The starting design is an 82-residue minibinder that lays two helices against pyridoxamine 5'-phosphate oxidase from Actinomycetes.

Target: MALSVAEREQFLAEPHIGALSVTERPDRAPLTVPLWYQYTPGGELWVRTAPGSRKMKAIDAAGRFGLLAQRATPTVRYVSVEGPVTRTEPDTPERAREMAARYLPEEKVDGYLEFERTQMAEHIVVFLRPEHWLSLDMGTV

Starting design: MSEEDRERVRRFVDFLREFFNDPRTGVTVTIDLRFEGDEVIITLVATPSDGSRSAEAQLRGEPEPDTLIAIIAQVLPQLLGA

A model of the two together, with the target as the first chain:
């Protein structure tokens, strides 16, 4: 059963692990990898990644990507979106914290952000406008 | 895989060993890192101090920390029974 607009937006707003998909080559299935994402109902979906990464090169070339979120309990549910990249921005401390706080326990956020800042490549923030949606909930019975 | 990529992953795994270590849980988490060609293999083992059976998960893939953390942050609580 497909979700209502409100239901699919709320599900995507929850911190599920995203499966990002993006066309890389016309003779291959899309590149598909896990990635943290952020979404606020009515808004755009965004991700943080390194500008030189394989996934970012594919996103730049395609100008669009997709993201699937799913769960197995209490019912099997998924929501996927795909659409165009609307903008990219330099990362900020505020966006880095927002993403880490979404997926990590509160007490681990500061340590992760410090490691990320000092030991990892810089990030950019990439925004997607959700144009096409698929959703399903299998229910309990 | 370049030596820079290997070094980045080693630093990331060293961080994870300490980042997820909480002796109050009664479970010891060990993290093993291995390289096979252009892939990284990360094995997570959760061993309860009460002598019950260990739980294990193995991750294989490209050496990209943002994709690895997305999976590891989900898998580790499941191994700990959270």
């Amino acid at each position: 059963m497909a979700l209502s607009v409100a239901e699919r937006e709320q599900f995507l707003a929850e911190p599920h692990i995203g499966a990002l998909s993006v066309t890389e080559r016309p003779d291959r299935a899309p590149l598909t990898v896990p990635l943290w994402y952020q979404y606020t109902p009515g808004g755009e979906l965004w991700v943080r990644t390194a500008p030189g990464s394989r996934k970012m090169k594919a996103i730049d070339a395609a100008g669009r990507f997709g993201l699937l979120a799913q769960r197995a309990t209490p019912t099997v549910r998924y929501v996927s979106v795909e659409g165009p990249v609307t903008r990219t921005e330099p990362d900020t401390p505020e966006r880095a914290r927002e993403m880490a706080a979404r997926y990590l326990p509160e007490e681990k956020v500061d340590g992760y952000l410090e490691f990320e800042r000092t030991q990892m490549a810089e990030h950019i923030v990439v925004f997607l406008r959700p144009e096409h949606w698929l959703s399903l909930d299998m229910g309990t019975v | 895989m370049s030596e820079e990529d290997r070094e980045r992953v080693r630093r990331f795994v060293d961080f994870l060993r300490e980042f997820f270590n909480d002796p109050r849980t009664g479970v010891t988490v060990t993290i093993d890192l291995r390289f096979e060609g252009d892939e990284v293999i990360i094995t997570l083992v959760a061993t309860p101090s009460d002598g019950s059976r260990s739980a294990e998960a193995q991750l294989r893939g490209e050496p990209e920390p943002d994709t690895l953390i997305a999976i590891i942050a989900q898998v580790l609580p499941q191994l700990l029974g959270a």

Structures and outcomes here are computed, not measured: each mutation's effect is inferred from how a structure-predicting model rates the interface.

On the binder's first helix, Phe12, Phe15 and Phe19 cover the target's surface around Tyr112 and Phe115. The second helix crosses target residues Val33 to Trp36, while the binder's Glu62, Glu64 and Asp66 face the target's Arg54 and Lys55. Each mutant is made from, and compared with, the best so far: the working design.

## Mutant 1

Binder Phe19 rests against target Leu104, Lys108 and Tyr112, and Glu62 pairs with target Arg54. What does p.Phe19Leu/p.Glu62Arg do?

Prediction: Computed affinity falls sharply, and the binder cannot be reliably placed. Arginine may repel Arg54, but the two mutations' effects are not separated.

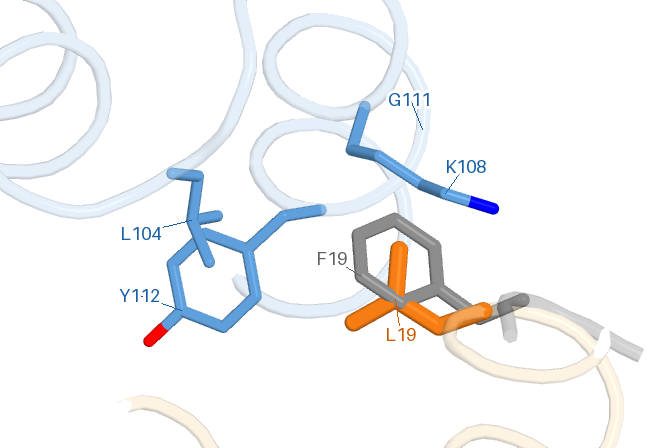
Binder p.Phe19Leu beside target Leu104, Lys108 and Tyr112, with the old side chain gray, the new orange and target residues blue. In every panel, a dashed line is a polar contact in that particular model; the text follows the consensus of the predictions, so the two can differ.

## Mutant 2

Binder Glu64 reaches target Ser53, Arg54 and Lys55; Pro77 has no lasting partner. How does p.Glu64Asp/p.Pro77Lys fare?

Prediction: Modelled binding is improved, and this becomes the working design. Asp64 keeps only the Lys55 salt bridge, Lys77 grazes target Arg102 and Tyr103, and binder Asp22 pairs with target Lys108. Removing a proline may steady the helix.

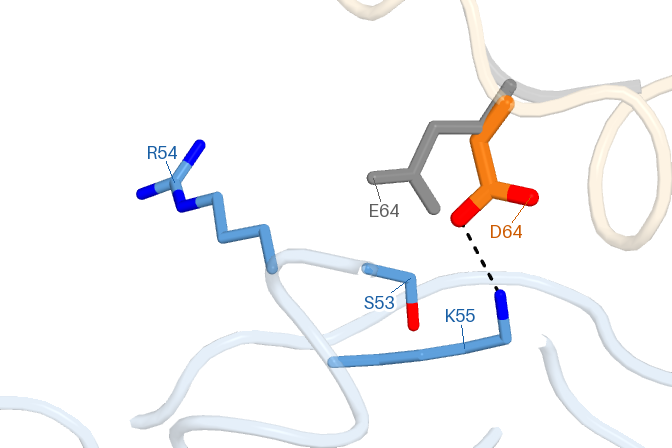
Binder p.Glu64Asp with target Ser53, Arg54 and Lys55.

## Mutant 3

Binder Asp64 pairs with target Lys55, and Ala70 sits against target Pro34 and Leu35. What follows from p.Asp64Trp/p.Ala70Trp?

Prediction: Expected binding is far weaker, with no dependable arrangement of the complex. Tryptophan probably overfills alanine's space, and losing the acid may add to the cost.

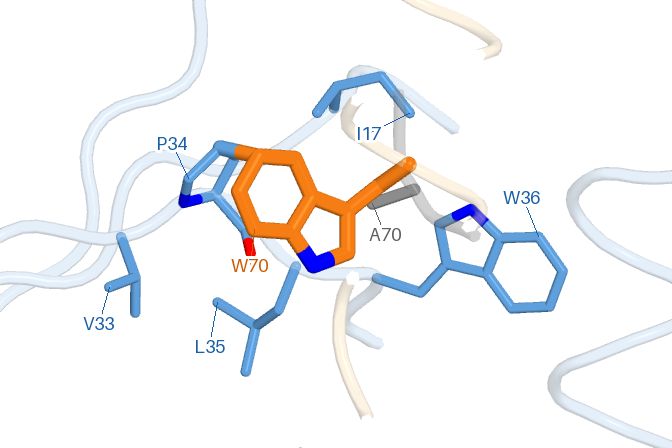
Binder p.Ala70Trp with target Ile17 and Val33 to Trp36.

## Mutant 4

What about p.Asp64Thr/p.Thr67Asn, which replaces that same acid and the threonine lying on target Val33 and Pro34?

Prediction: Computed affinity falls steeply, and the binder's position becomes uncertain. The lost charge or the lost methyl group could be responsible.

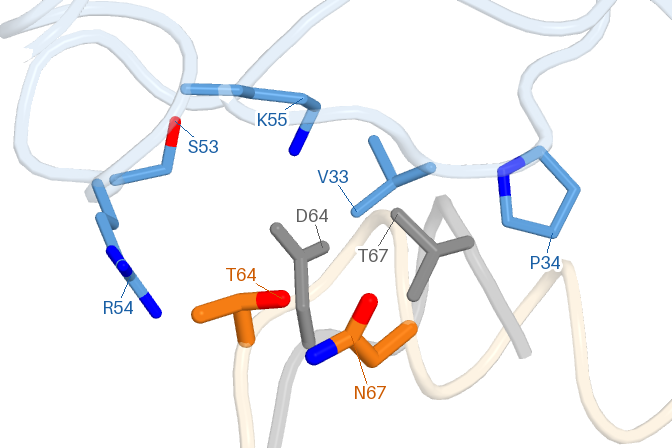
Binder p.Asp64Thr/p.Thr67Asn overlaid on the working design's pose, near target Val33, Pro34 and Lys55.

## Mutant 5

Binder Phe12 and Phe15 both touch target Phe115, and Phe15 also meets target Tyr112. Where does p.Phe12Gln/p.Phe15Tyr lead?

Prediction: The mutant is predicted to bind much more weakly. Both residues still touch Phe115 and add hydrogen bonds to the target backbone, Gln12 at Gln119 and Tyr15 at Gly111. These apparently cannot repay making an oily patch more polar.

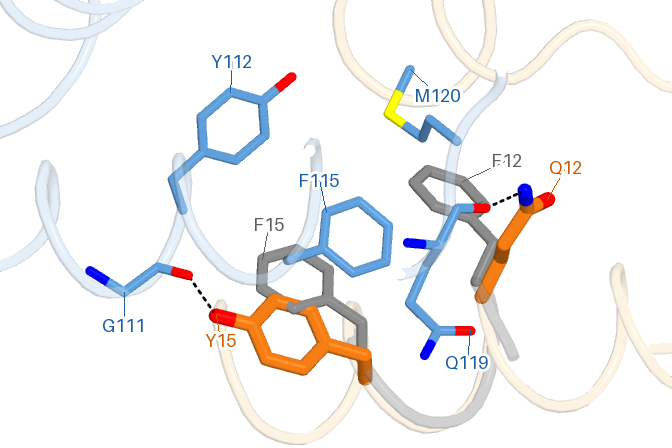
Binder p.Phe12Gln/p.Phe15Tyr with target Gly111, Tyr112, Phe115 and Gln119.

## Mutant 6

Binder Pro65 leans on target Met120, while Ala73 just brushes target Trp36, Tyr103 and Leu104. What happens with p.Pro65Glu/p.Ala73Val?

Prediction: Computed affinity rises greatly, and both mutations join the working design. Their partners stay the same, but binder Phe12 now reaches target Tyr112 and Met120, and Phe19 regains Tyr112. The pair may seat the aromatic helix better.

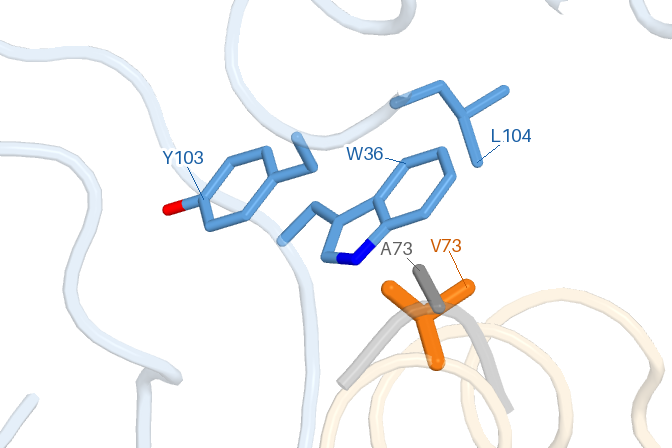
Binder p.Ala73Val with target Trp36, Tyr103 and Leu104.

## Mutant 7

Binder Thr67 touches target Val33, Pro34 and Lys55; Ile69 lies against target Trp36 and Tyr112. How does p.Thr67Asp/p.Ile69Leu compare?

Prediction: Modelled binding is greatly reduced. Asp67 gains a salt bridge to Lys55 and Leu69 keeps both partners, yet binder Phe12 loses target Tyr112 and Met120. Altered side-chain shapes may disturb the neighbouring helix.

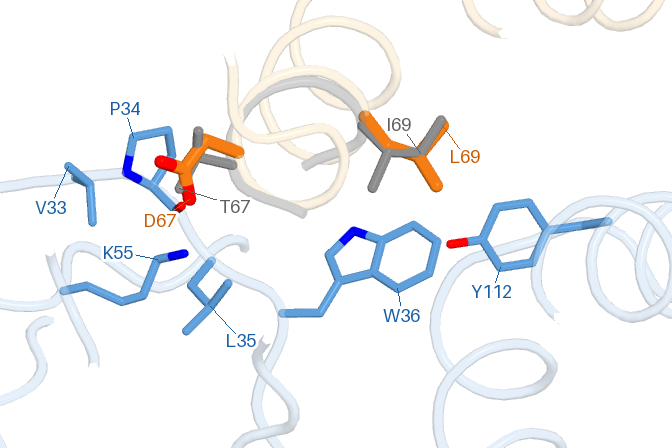
Binder p.Thr67Asp/p.Ile69Leu with target Pro34, Trp36, Lys55 and Tyr112.

## Mutant 8

Binder Phe12 spans target Tyr112, Phe115 and Met120, and Gln74 meets target Ile17. What comes of p.Phe12His/p.Gln74Phe?

Prediction: The pair is predicted to diminish binding severely. Phe74 stays on Ile17, but His12 misses Tyr112, suggesting that a smaller, polar ring suits this patch poorly.

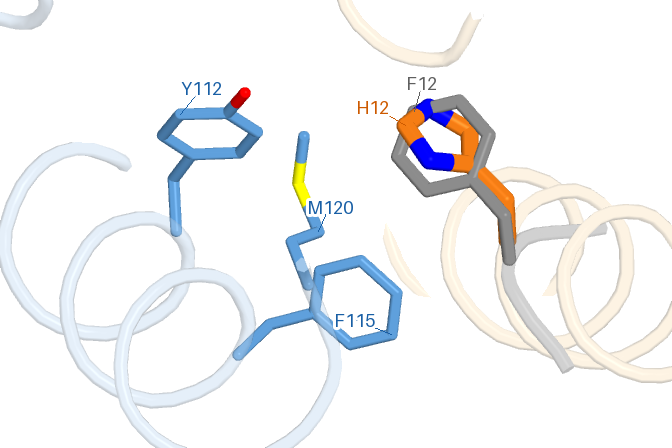
Binder p.Phe12His with target Tyr112, Phe115 and Met120.

## Mutant 9

Binder Phe19 now covers target Leu104, Lys108, Gly111 and Tyr112; Leu80 has no regular partner. What does p.Phe19Leu/p.Leu80Met bring?

Prediction: Expected binding is essentially unchanged, so the working design stays. Leu19 holds Lys108 and Tyr112, which may suffice. This points to p.Glu62Arg as the likelier culprit in mutant 1, though the background differs.

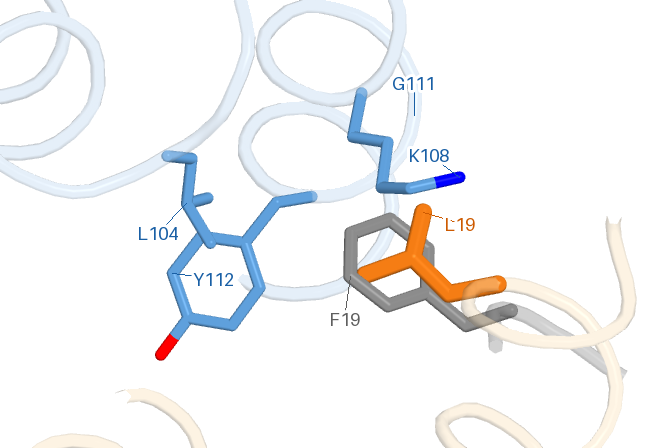
Binder p.Phe19Leu with target Leu104, Lys108, Gly111 and Tyr112.

## Mutant 10

And p.Phe19Asp/p.Lys77Trp, which changes that same ring and a lysine skimming target Tyr103?

Prediction: Computed affinity falls. Trp77 also merely skims Tyr103, while Asp19 keeps only a backbone hydrogen bond to target Lys108. Lost nonpolar packing is the likely cost.

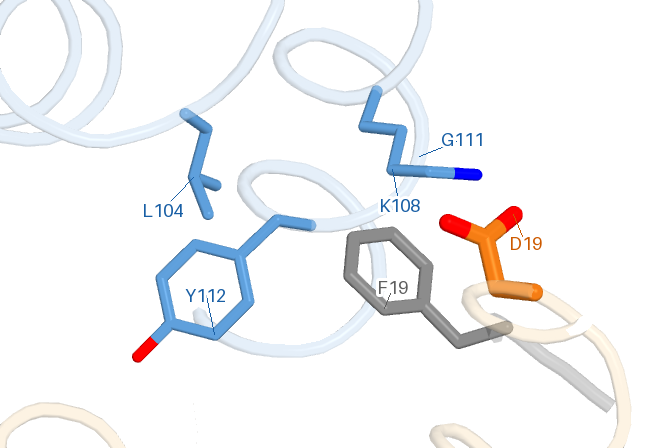
Binder p.Phe19Asp with target Leu104, Lys108 and Tyr112.

## Mutant 11

Binder Asp66 hydrogen-bonds to target His123 but lies near the target's like-charged Glu116. What if it changes along with Phe12, the ring on target Tyr112, Phe115 and Met120, in p.Phe12Val/p.Asp66His?

Prediction: Modelled binding is much weaker. His66 keeps His123 and adds target Thr49, Ala50 and Met120, but Val12 reaches only Phe115. The missing ring plausibly outweighs those gains.

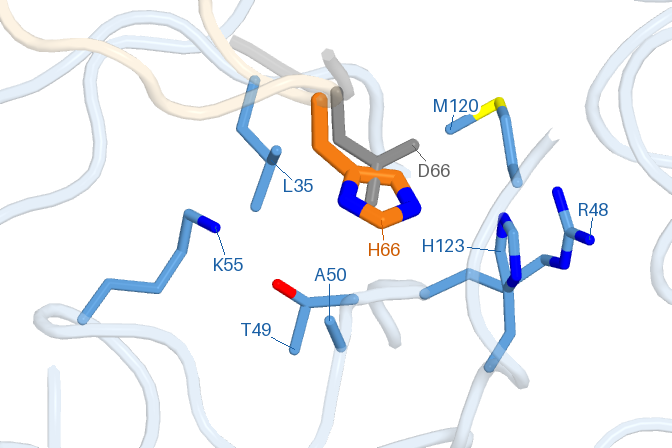
Binder p.Asp66His with target Thr49, Ala50, Met120 and His123.

## Mutant 12

Binder Asp64 pairs with target Lys55, and Val73 lightly touches target Trp36, Tyr103 and Leu104. What does reverting both, p.Asp64Glu/p.Val73Ala, do?

Prediction: Expected affinity falls markedly. Glu64 recovers target Ser53 and Arg54, but Ala73 loses Tyr103 and binder Phe12 leaves target Tyr112. Valine may help position the binder despite its light touch.

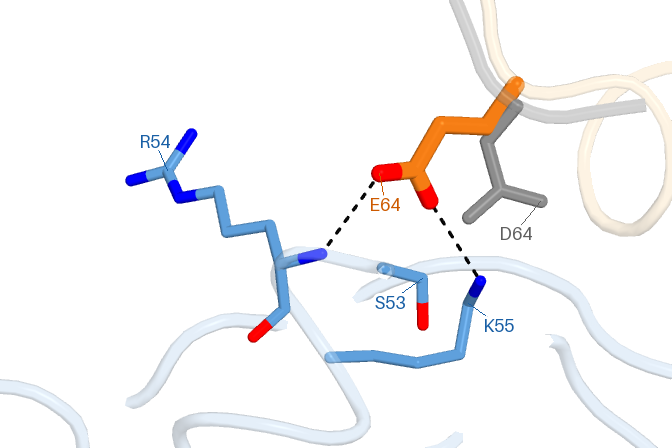
Binder p.Asp64Glu with target Ser53, Arg54 and Lys55.

## Mutant 13

Binder Arg11 only grazes target Phe115 and Gln119, as Val73 does target Trp36. How does p.Arg11Pro/p.Val73Ile turn out?

Prediction: It is predicted to bind far more weakly. Ile73 settles against target Trp36 and Leu104, but binder Phe12 loses target Tyr112. Proline may distort the first helix, so isoleucine's own effect is unclear.

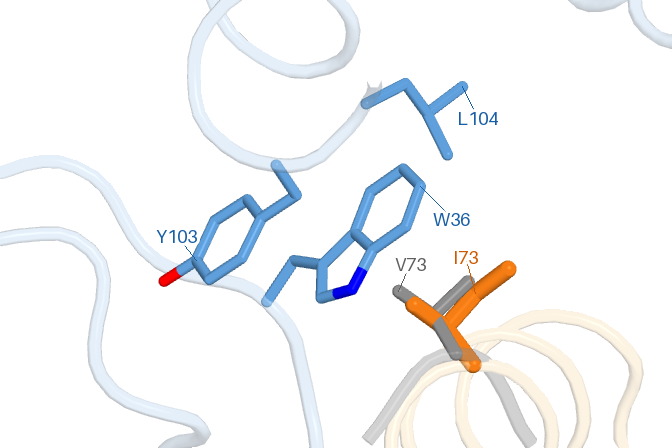
Binder p.Val73Ile with target Trp36, Tyr103 and Leu104.

## Mutant 14

Binder Phe19 stretches from target Leu104 to Tyr112, and Ile71 rests on target Pro34. What results from p.Phe19Val/p.Ile71Val?

Prediction: Computed binding is sharply reduced. Val71 keeps Pro34, but Val19 touches only target Lys108, and binder Phe12 loses target Tyr112 and Met120. Valine seems too short for position 19.

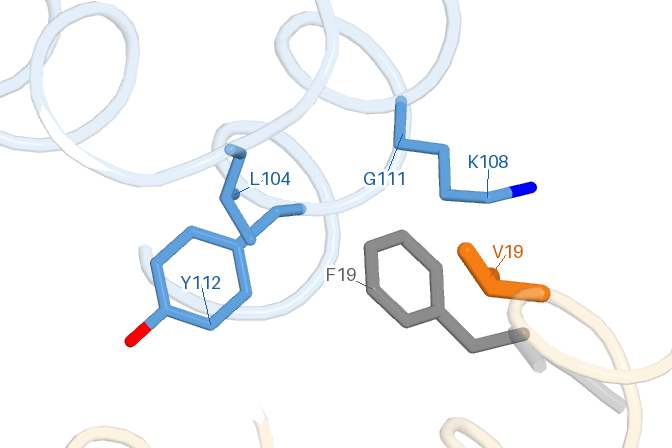
Binder p.Phe19Val with target Leu104, Lys108 and Tyr112.

## Mutant 15

What about p.Phe19Leu/p.Glu65Pro, replacing that ring and the glutamate beside target Met120?

Prediction: Modelled affinity falls a long way. Pro65 still meets Met120, but binder Leu19 and Phe12 both miss target Tyr112. Since mutant 9 tolerates leucine, proline is the likelier cause, perhaps by shifting how the helices sit.

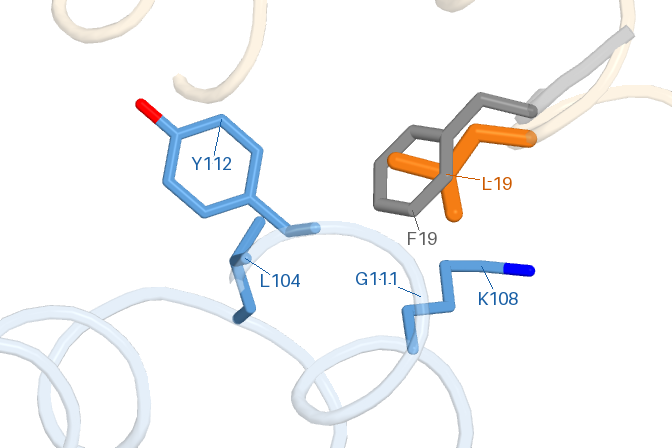
Binder p.Phe19Leu with target Leu104, Lys108 and Tyr112.

## Mutant 16

Binder Gly61, in a strand, makes no consistent target contact; Ile69 meets target Trp36 and Tyr112. What is the effect of p.Gly61Val/p.Ile69Val?

Prediction: Much weaker binding is expected. Val69 keeps both partners and Val61 gains none, so the contacts explain little. The fold may need glycine's flexibility, or the interface isoleucine's extra carbon.

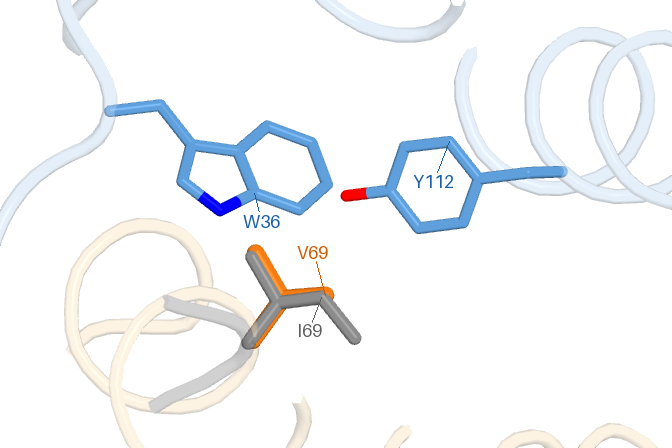
Binder p.Ile69Val with target Trp36 and Tyr112.

## Mutant 17

Binder Phe15 lies on target Gly111, Tyr112 and Phe115, and Thr67 on target Val33, Pro34 and Lys55. How does p.Phe15Tyr/p.Thr67Ile do?

Prediction: These mutations are predicted to diminish binding. Ile67 keeps threonine's partners and Tyr15 hydrogen-bonds to the backbone of Gly111 and Tyr112, but binder Phe12 loses Tyr112. Accommodating the hydroxyl may nudge the rings apart.

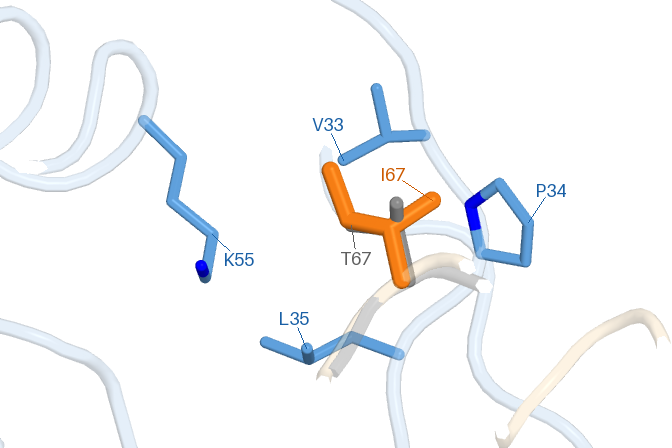
Binder p.Thr67Ile with target Val33, Pro34 and Lys55.

## Mutant 18

Binder Arg11 sits at the fringe of target Phe115 and Gln119, and Ile69 against target Trp36 and Tyr112. Where does p.Arg11Pro/p.Ile69Leu lead?

Prediction: Computed affinity falls heavily. Leu69 retains its partners, while binder Phe12 again loses Tyr112. Helix distortion or leucine's different branching could be responsible; neither mutation appears alone.

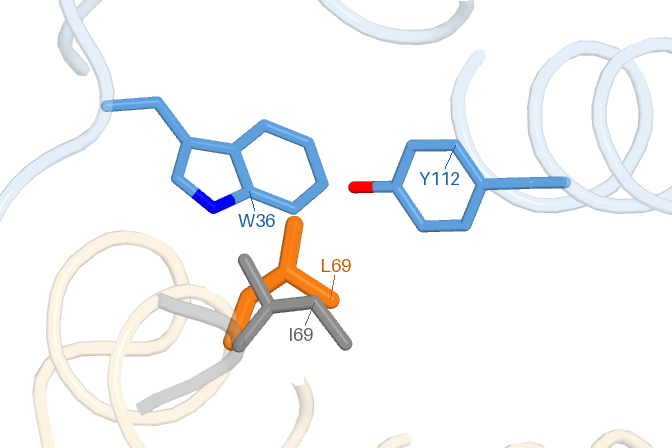
Binder p.Ile69Leu with target Trp36 and Tyr112.

## What the target wants

The best design is mutant 6, which carries p.Glu64Asp/p.Pro65Glu/p.Ala73Val/p.Pro77Lys and is predicted to bind far more tightly than the start.

Final design: MSEEDRERVRRFVDFLREFFNDPRTGVTVTIDLRFEGDEVIITLVATPSDGSRSAEAQLRGEPDEDTLIAIIVQVLKQLLGA

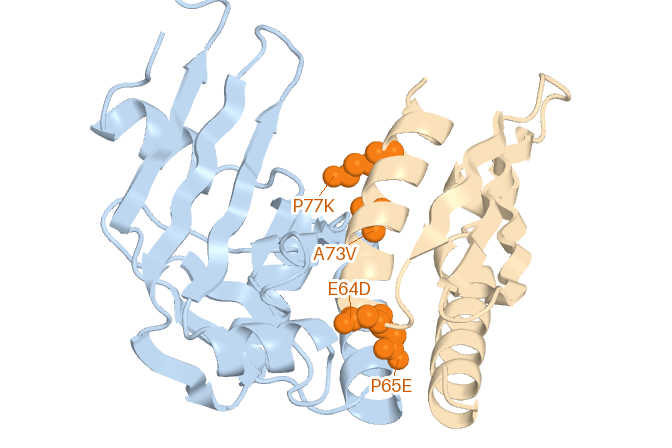
The final complex, with the target pale blue, the binder pale orange and side chains that differ from the start as orange spheres.

Because mutations come in pairs, preferences at single positions remain inferences. The predictions favor phenylalanines at binder positions 12 and 15 and a large nonpolar residue at 19, together covering target Tyr112 and Phe115. They favor acids at 62 and 64, facing target Arg54 and Lys55. On the second helix, they favor Glu65 beside target Met120, with Thr67, Ile69, a small Ala70 and Val73 along the target strand from Val33 to Trp36.

They disfavor proline at helical positions 11, 65 and perhaps 77, bulk at 70, and small or polar replacements for the phenylalanines. Extra hydrogen bonds or salt bridges do not rescue predicted binding when the packing around target Tyr112 loosens.